A phenylalanine sits in the middle of this binding site, offering its ring from a helix of the target, an HTH merR-type domain-containing protein from Streptococcaceae.

Target sequence: MNVKEVAKLAGISVRTLHHYDKIGLLVPTRNAWNDYRDYSDDDLDKLQQICFFKACGFPLTEIQHLLGSSTV

Starting minibinder, 73 residues: MSAKSERYKFYWSFFGKSPDRIARLLIRRARRQMRKNGRDSPESLRAVEKQIKKGVKSLYDDFVKELEKEENQ

The predicted pose of the binder on its target:
């Protein structure tokens, strides 16, 4: 799923997704063919959690802690 | 307008079918991480749970309002 489709799906801007990529919060793979961002199902799961915590009023630094890097 | 309908599908498809279920899943995940991080004091847990419940309800209420607007398309 490309960045434009993901932005529409999540109700956020493409600029927001680029920011998450830049700061390492949500880093999609790149399509080897056209170098576009390719968001996986795991990326969408993480994005959804980010959006919910942000809507709850948590700053991005806390969201990284609440998501953790741990379990699959 | 169609983006808001997609946003509802996005939020509910991964966490469950109701705001109460979403809140419980987020609380369970947050409690697990806070326990791992040693931030699991009763006061801290209560504050985070309250904030999650409030935020999920607010998000759901906003979604209902957007559905009413789209009905006038």
């Amino acid at each position: 799923m490309n960045v434009k489709e993901v932005a529409k799906l999540a109700g956020i801007s493409v600029r927001t997704l680029h920011h998450y990529d830049k700061i390492g919060l949500l880093v999609p793979t790149r399509n080897a063919w056209n170098d576009y961002r390719d968001y996986s199902d795991d990326d969408l799961d993480k994005l959804q959690q980010i959006c919910f915590f942000k809507a709850c009023g948590f700053p991005l630094t806390e969201i990284q802690h609440l998501l953790g890097s741990s379990t699959v | 307008m169609s983006a808001k309908s997609e946003r509802y599908k996005f939020y509910w498809s991964f966490f469950g079918k109701s705001p109460d279920r979403i809140a419980r899943l987020l609380i369970r995940r947050a409690r697990r991480q806070m326990r791992k991080n040693g931030r699991d004091s009763p006061e801290s847990l209560r504050a985070v749970e309250k904030q999650i419940k409030k935020g999920v309800k607010s998000l759901y209420d906003d979604f209902v309002k957007e559905l009413e607007k789209e009905e006038n398309q």

That phenylalanine is target F52, and all three helices of the starting binder touched it. Each variant below was built from the best design so far, called the reference, and compared with it. Structures and outcomes were computed rather than measured, with changes in binding reflecting how a structure prediction model scored each interface.

## Variant 1: Two arginines and a methionine

E6->R + Y11->M + N37->R raised computed binding and became the reference. Both arginines turned glancing contacts into hydrogen bonds, R6 with the backbone of target K8 and R37 with target H65. M11 kept the tyrosine's contacts with target Q48, C51 and F52. Elsewhere, binder R29 gained a salt bridge and R39 lost one, so the credit cannot be assigned to any single change.

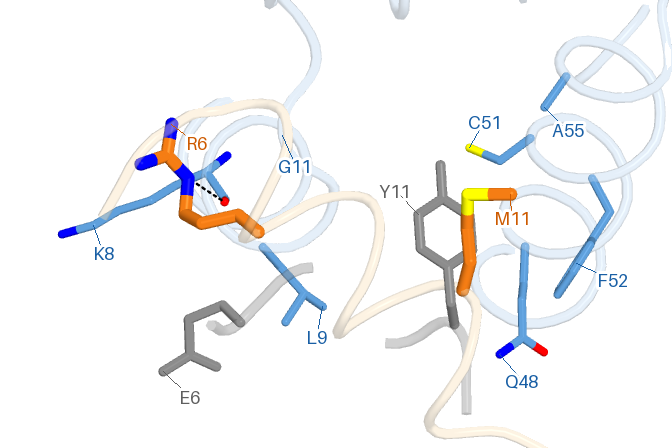
Y11->M and E6->R near target K8, Q48 and F52, with old side chains gray, new ones orange and target residues blue. Here and below, any dashes link polar atoms that lie close in one sampled model; the text follows the consensus of the predictions, so the two can differ.

## Variant 2: Valine and tyrosine

R7->V + Q33->Y was inferior by the score and was dropped. Valine could not replace the arginine's hydrogen bond to the backbone of target G11. Position 33 shifted from target L66, L67 and G68 to H65 and L66, and binder R29 lost its salt bridge to target D45.

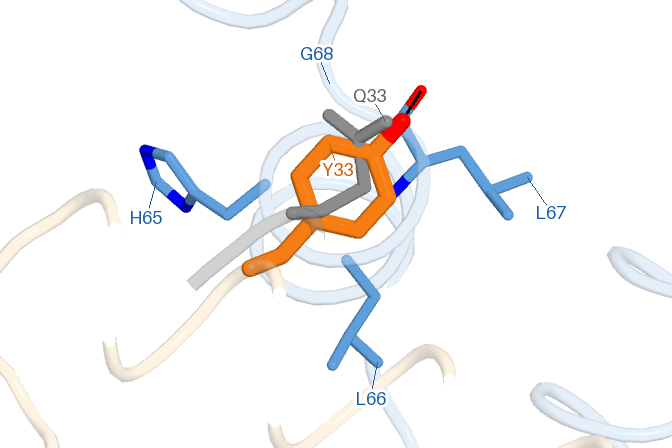
Q33->Y beside target H65, L66, L67 and G68.

## Variant 3: Trimming a leucine

L59->A was predicted to be advantageous and was kept. Leucine had rested against target F52 and A55, whereas alanine only grazed A55. The larger side chain was evidently dispensable, though the contacts do not explain the gain.

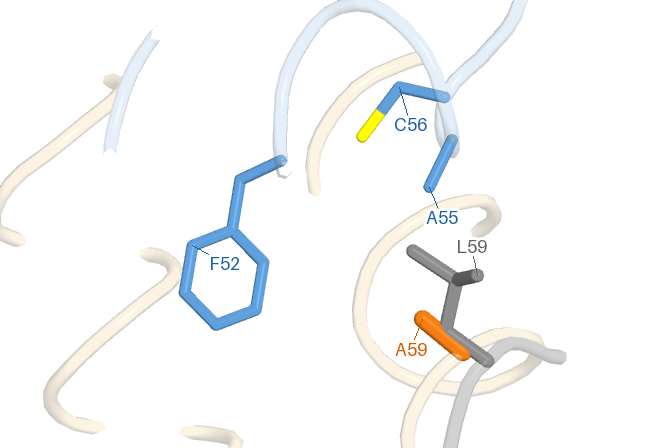
L59->A near target F52, A55 and C56.

## Variant 4: Exchanging polar and nonpolar groups

With M11->N + Q51->M + V56->T, computed binding fell steeply, and the reference stood. The model could not place the binder reliably. One possible cause is that polar asparagine suited target C51 and F52 poorly. Methionine at binder position 51 also lacked the amide that could bond to the backbone of target C56.

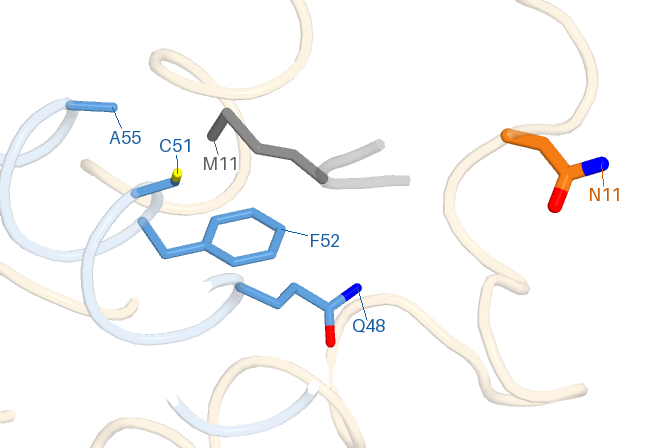
M11->N laid onto the reference pose, near target Q48, C51 and F52.

## Variant 5: One mutation per helix

R7->M + R37->K + V48->I was predicted to be damaging and was discarded. I48 made fuller contact with target F58 and L66, but the arginines' hydrogen bonds to target G11 and H65 disappeared. Those losses may have outweighed the added packing.

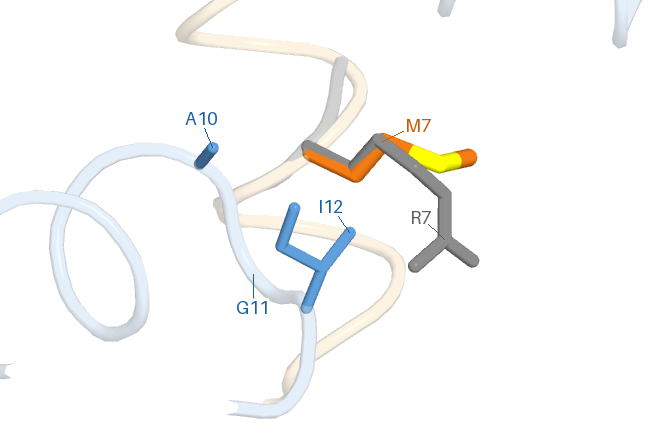
R7->M beside target A10, G11 and I12.

## Variant 6: Moving a charge along helix 2

L25->R + R29->Q was superior by the score and became the reference. L25 had no stable partner, but R25 formed a salt bridge with target D45. Position 29 traded a hydrogen bond to target Q49 for one to the backbone of target L66. The charge pair plausibly helped, although it was not tested alone.

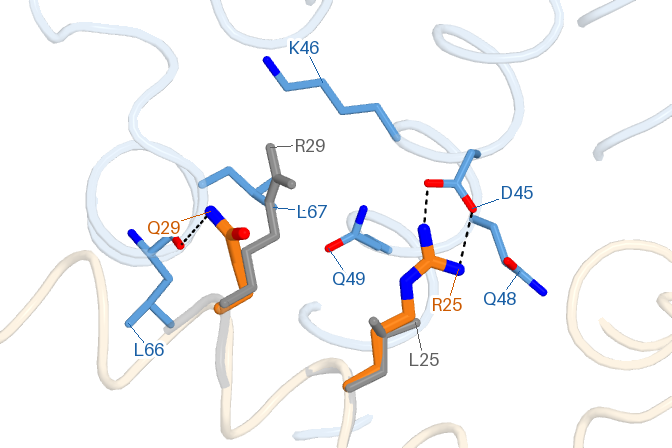
R29->Q and L25->R with target D45, Q49, L66 and L67.

## Variant 7: Neighboring arginines

R6->L + R7->E lowered computed binding and was not kept. L6 leaned on target G11 and E7 found a salt bridge with target K54, but the hydrogen bonds to the target backbone at K8 and G11 were gone. Arginine can donate to backbone carbonyls, which neither new side chain can.

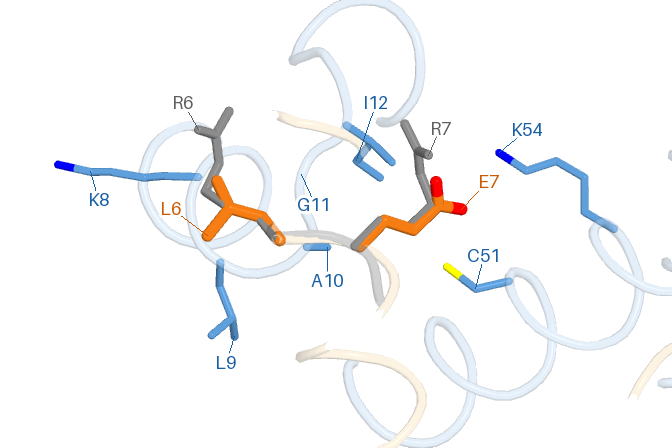
R6->L and R7->E near target K8, G11 and K54.

## Variant 8: Valine and glutamate in helix 2

L26->V + Q33->E was far inferior by the score and was rejected. No trustworthy pose emerged. L26 had covered target Q49, F52 and F53, perhaps beyond valine's reach, while glutamate may have put an unpaired charge against target L66 and L67.

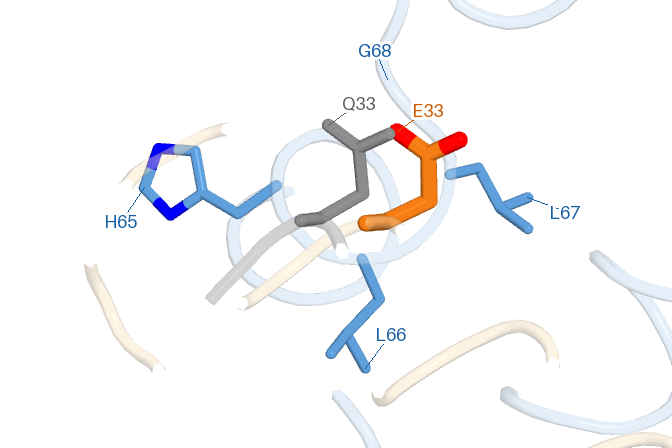
Q33->E beside target H65, L66, L67 and G68.

## Variant 9: Two smaller side chains

Computed binding went down with F14->P + I52->V, so neither was retained. Proline only brushed target Q48, where phenylalanine had packed, while valine still met target F53 and F58. That makes the loop mutation the likelier cause, without proving it.

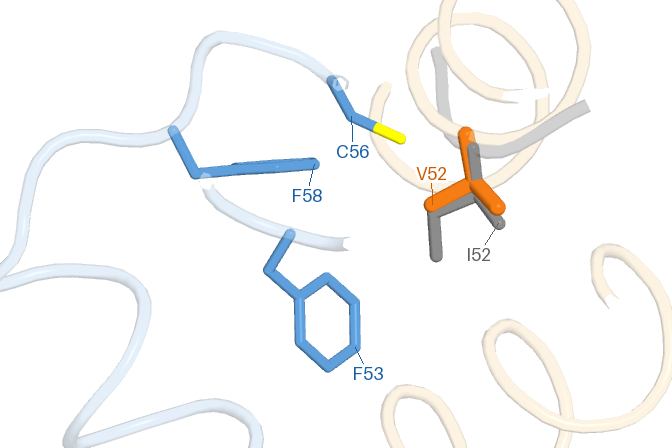
I52->V near target F53, C56 and F58.

## Variant 10: A ring and a charge reversal

I22->F + R25->E was predicted to be severely damaging and was dropped. Position 22 still touched target F52, but the salt bridge to target D45 vanished. Repulsion between the two acids is a reasonable explanation, though the bulkier ring may have contributed.

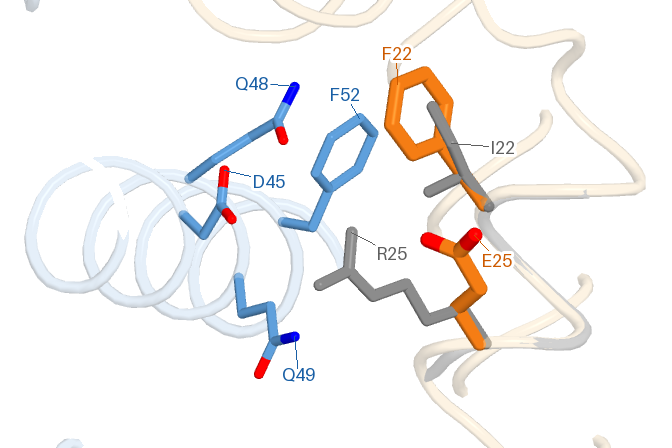
I22->F and R25->E with target D45, Q49 and F52.

## Variant 11: One ring out, another in

F10->M + L26->F sent computed binding sharply down, leaving the reference unchanged. F10 had spanned target L9, A10, L47, Q48 and C51, and methionine lost L9 and C51 despite a backbone hydrogen bond to Q48. F26 kept the leucine's partners. The patch around binder position 10 may prefer a broad ring.

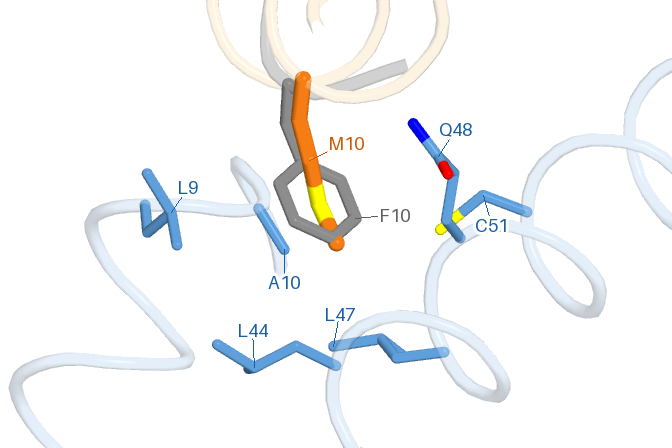
F10->M among target L9, A10, L47, Q48 and C51.

## Variant 12: Aromatic swaps

W12->F + F14->Y was superior by the score and was carried forward. Position 12 stayed on target F52, while position 14 moved from target Q48 to L9 and L44. Binder F15 then settled against target L44, D45 and Q48, suggesting that the pair helped by spreading the loop over more surface.

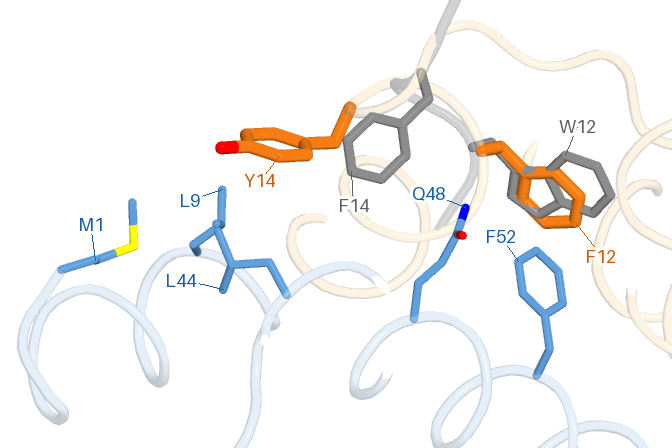
F14->Y and W12->F with target L9, L44, Q48 and F52.

## Variant 13: Redistributing bulk and charge

R6->M + F10->R + Y14->A + A30->W was predicted to be highly damaging and was discarded. The binder's placement became uncertain. Removing both rings from target L9 and bringing a charge into that nonpolar patch could explain this, as could crowding by tryptophan near target L66.

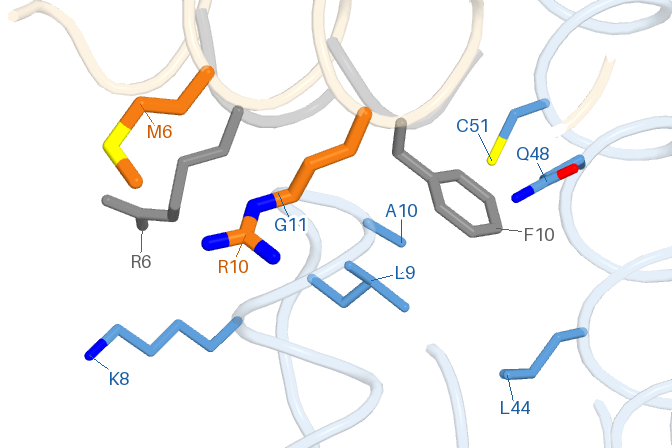
F10->R and R6->M near target K8, L9, Q48 and C51.

## Variant 14: Positions 3, 27 and 65

A3->Q + I27->V + K65->R was predicted to be tolerated, with no clear gain, so the reference stayed. Position 3 still touched target G11, and the other two had no lasting target contact. Binder R6 lost its hydrogen bond to target K8 at little apparent cost.

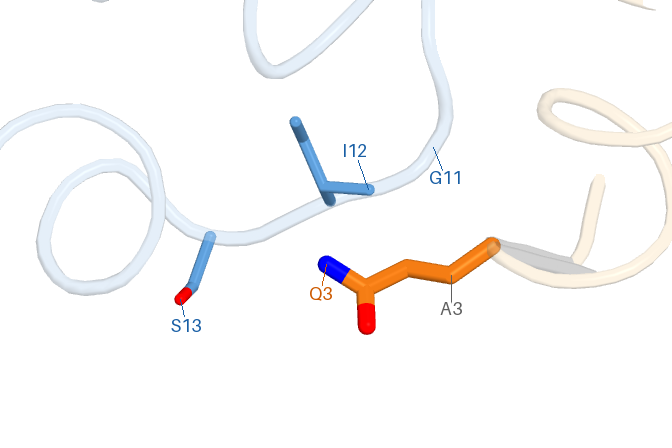
A3->Q beside target G11, I12 and S13.

## Variant 15: Two changes of charge

R21->E + Q51->R left computed binding about level and was not adopted. Position 21 remained outside the interface. R51 lay against target F58 as glutamine had, but without the hydrogen bond to the backbone of target C56.

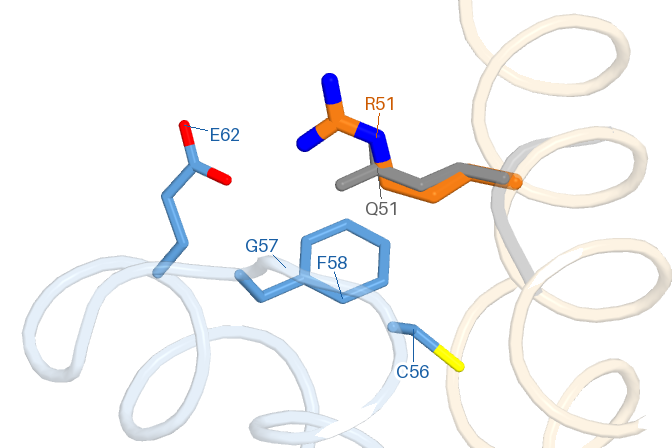
Q51->R near target C56, G57 and F58.

## Variant 16: Arginine 51 in different company

S5->L + K17->G + R31->K + Q51->R raised computed binding and became the reference. Here R51 hydrogen-bonded to the backbone of target C56 and G57 while staying on F58, and binder A30 gained contact with target F53. The other mutated residues had no persistent target partners. Since Q51->R brought no gain in variant 15, its effect may depend on the accompanying mutations.

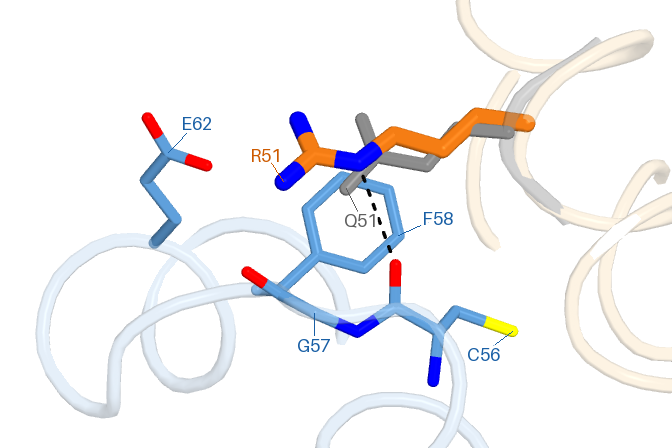
Q51->R with target C56, G57, F58 and E62.

## What the target wants

Variant 16 was the best design, far superior to the start by the score and with a confidently predicted interface. It accumulated the mutations of variants 1, 3, 6, 12 and 16.

Final sequence: MSAKLRRYKFMFSYFGGSPDRIARRLIRQAKRQMRKRGRDSPESLRAVEKRIKKGVKSAYDDFVKELEKEENQ

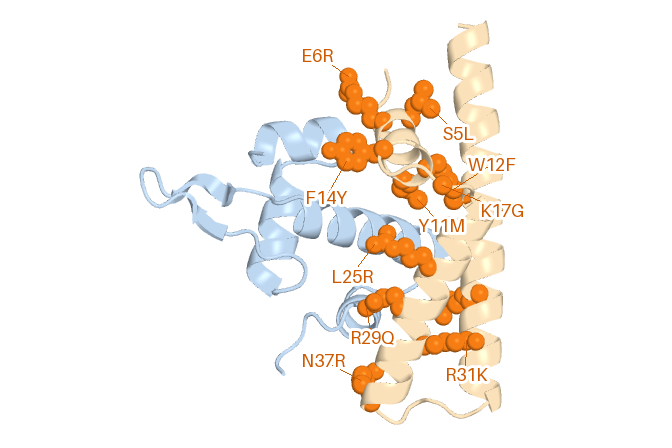
The final complex, with the target pale blue, the binder pale orange and side chains that differ from the start as orange spheres.

The predictions favor a nonpolar center, with binder M11, F12, I22, L26 and V56 around target F52, and binder V48 and I52 against target F58. They also favor rings at binder positions 10, 14 and 15, covering the surface around target L9, L44 and Q48. Alanine is enough at binder position 59.

At the rim, they favor long polar side chains: R25 opposite target D45, R37 by target H65, Q29 and Q33 along target L66, and R7 and R51 donating hydrogen bonds to the target backbone.

Most mutations came in groups, so the cautions are inferences. The predictions argue against replacing binder R7, removing the rings at 10 or 14, making 11 polar, resizing L26, or placing acids at 25 or 33.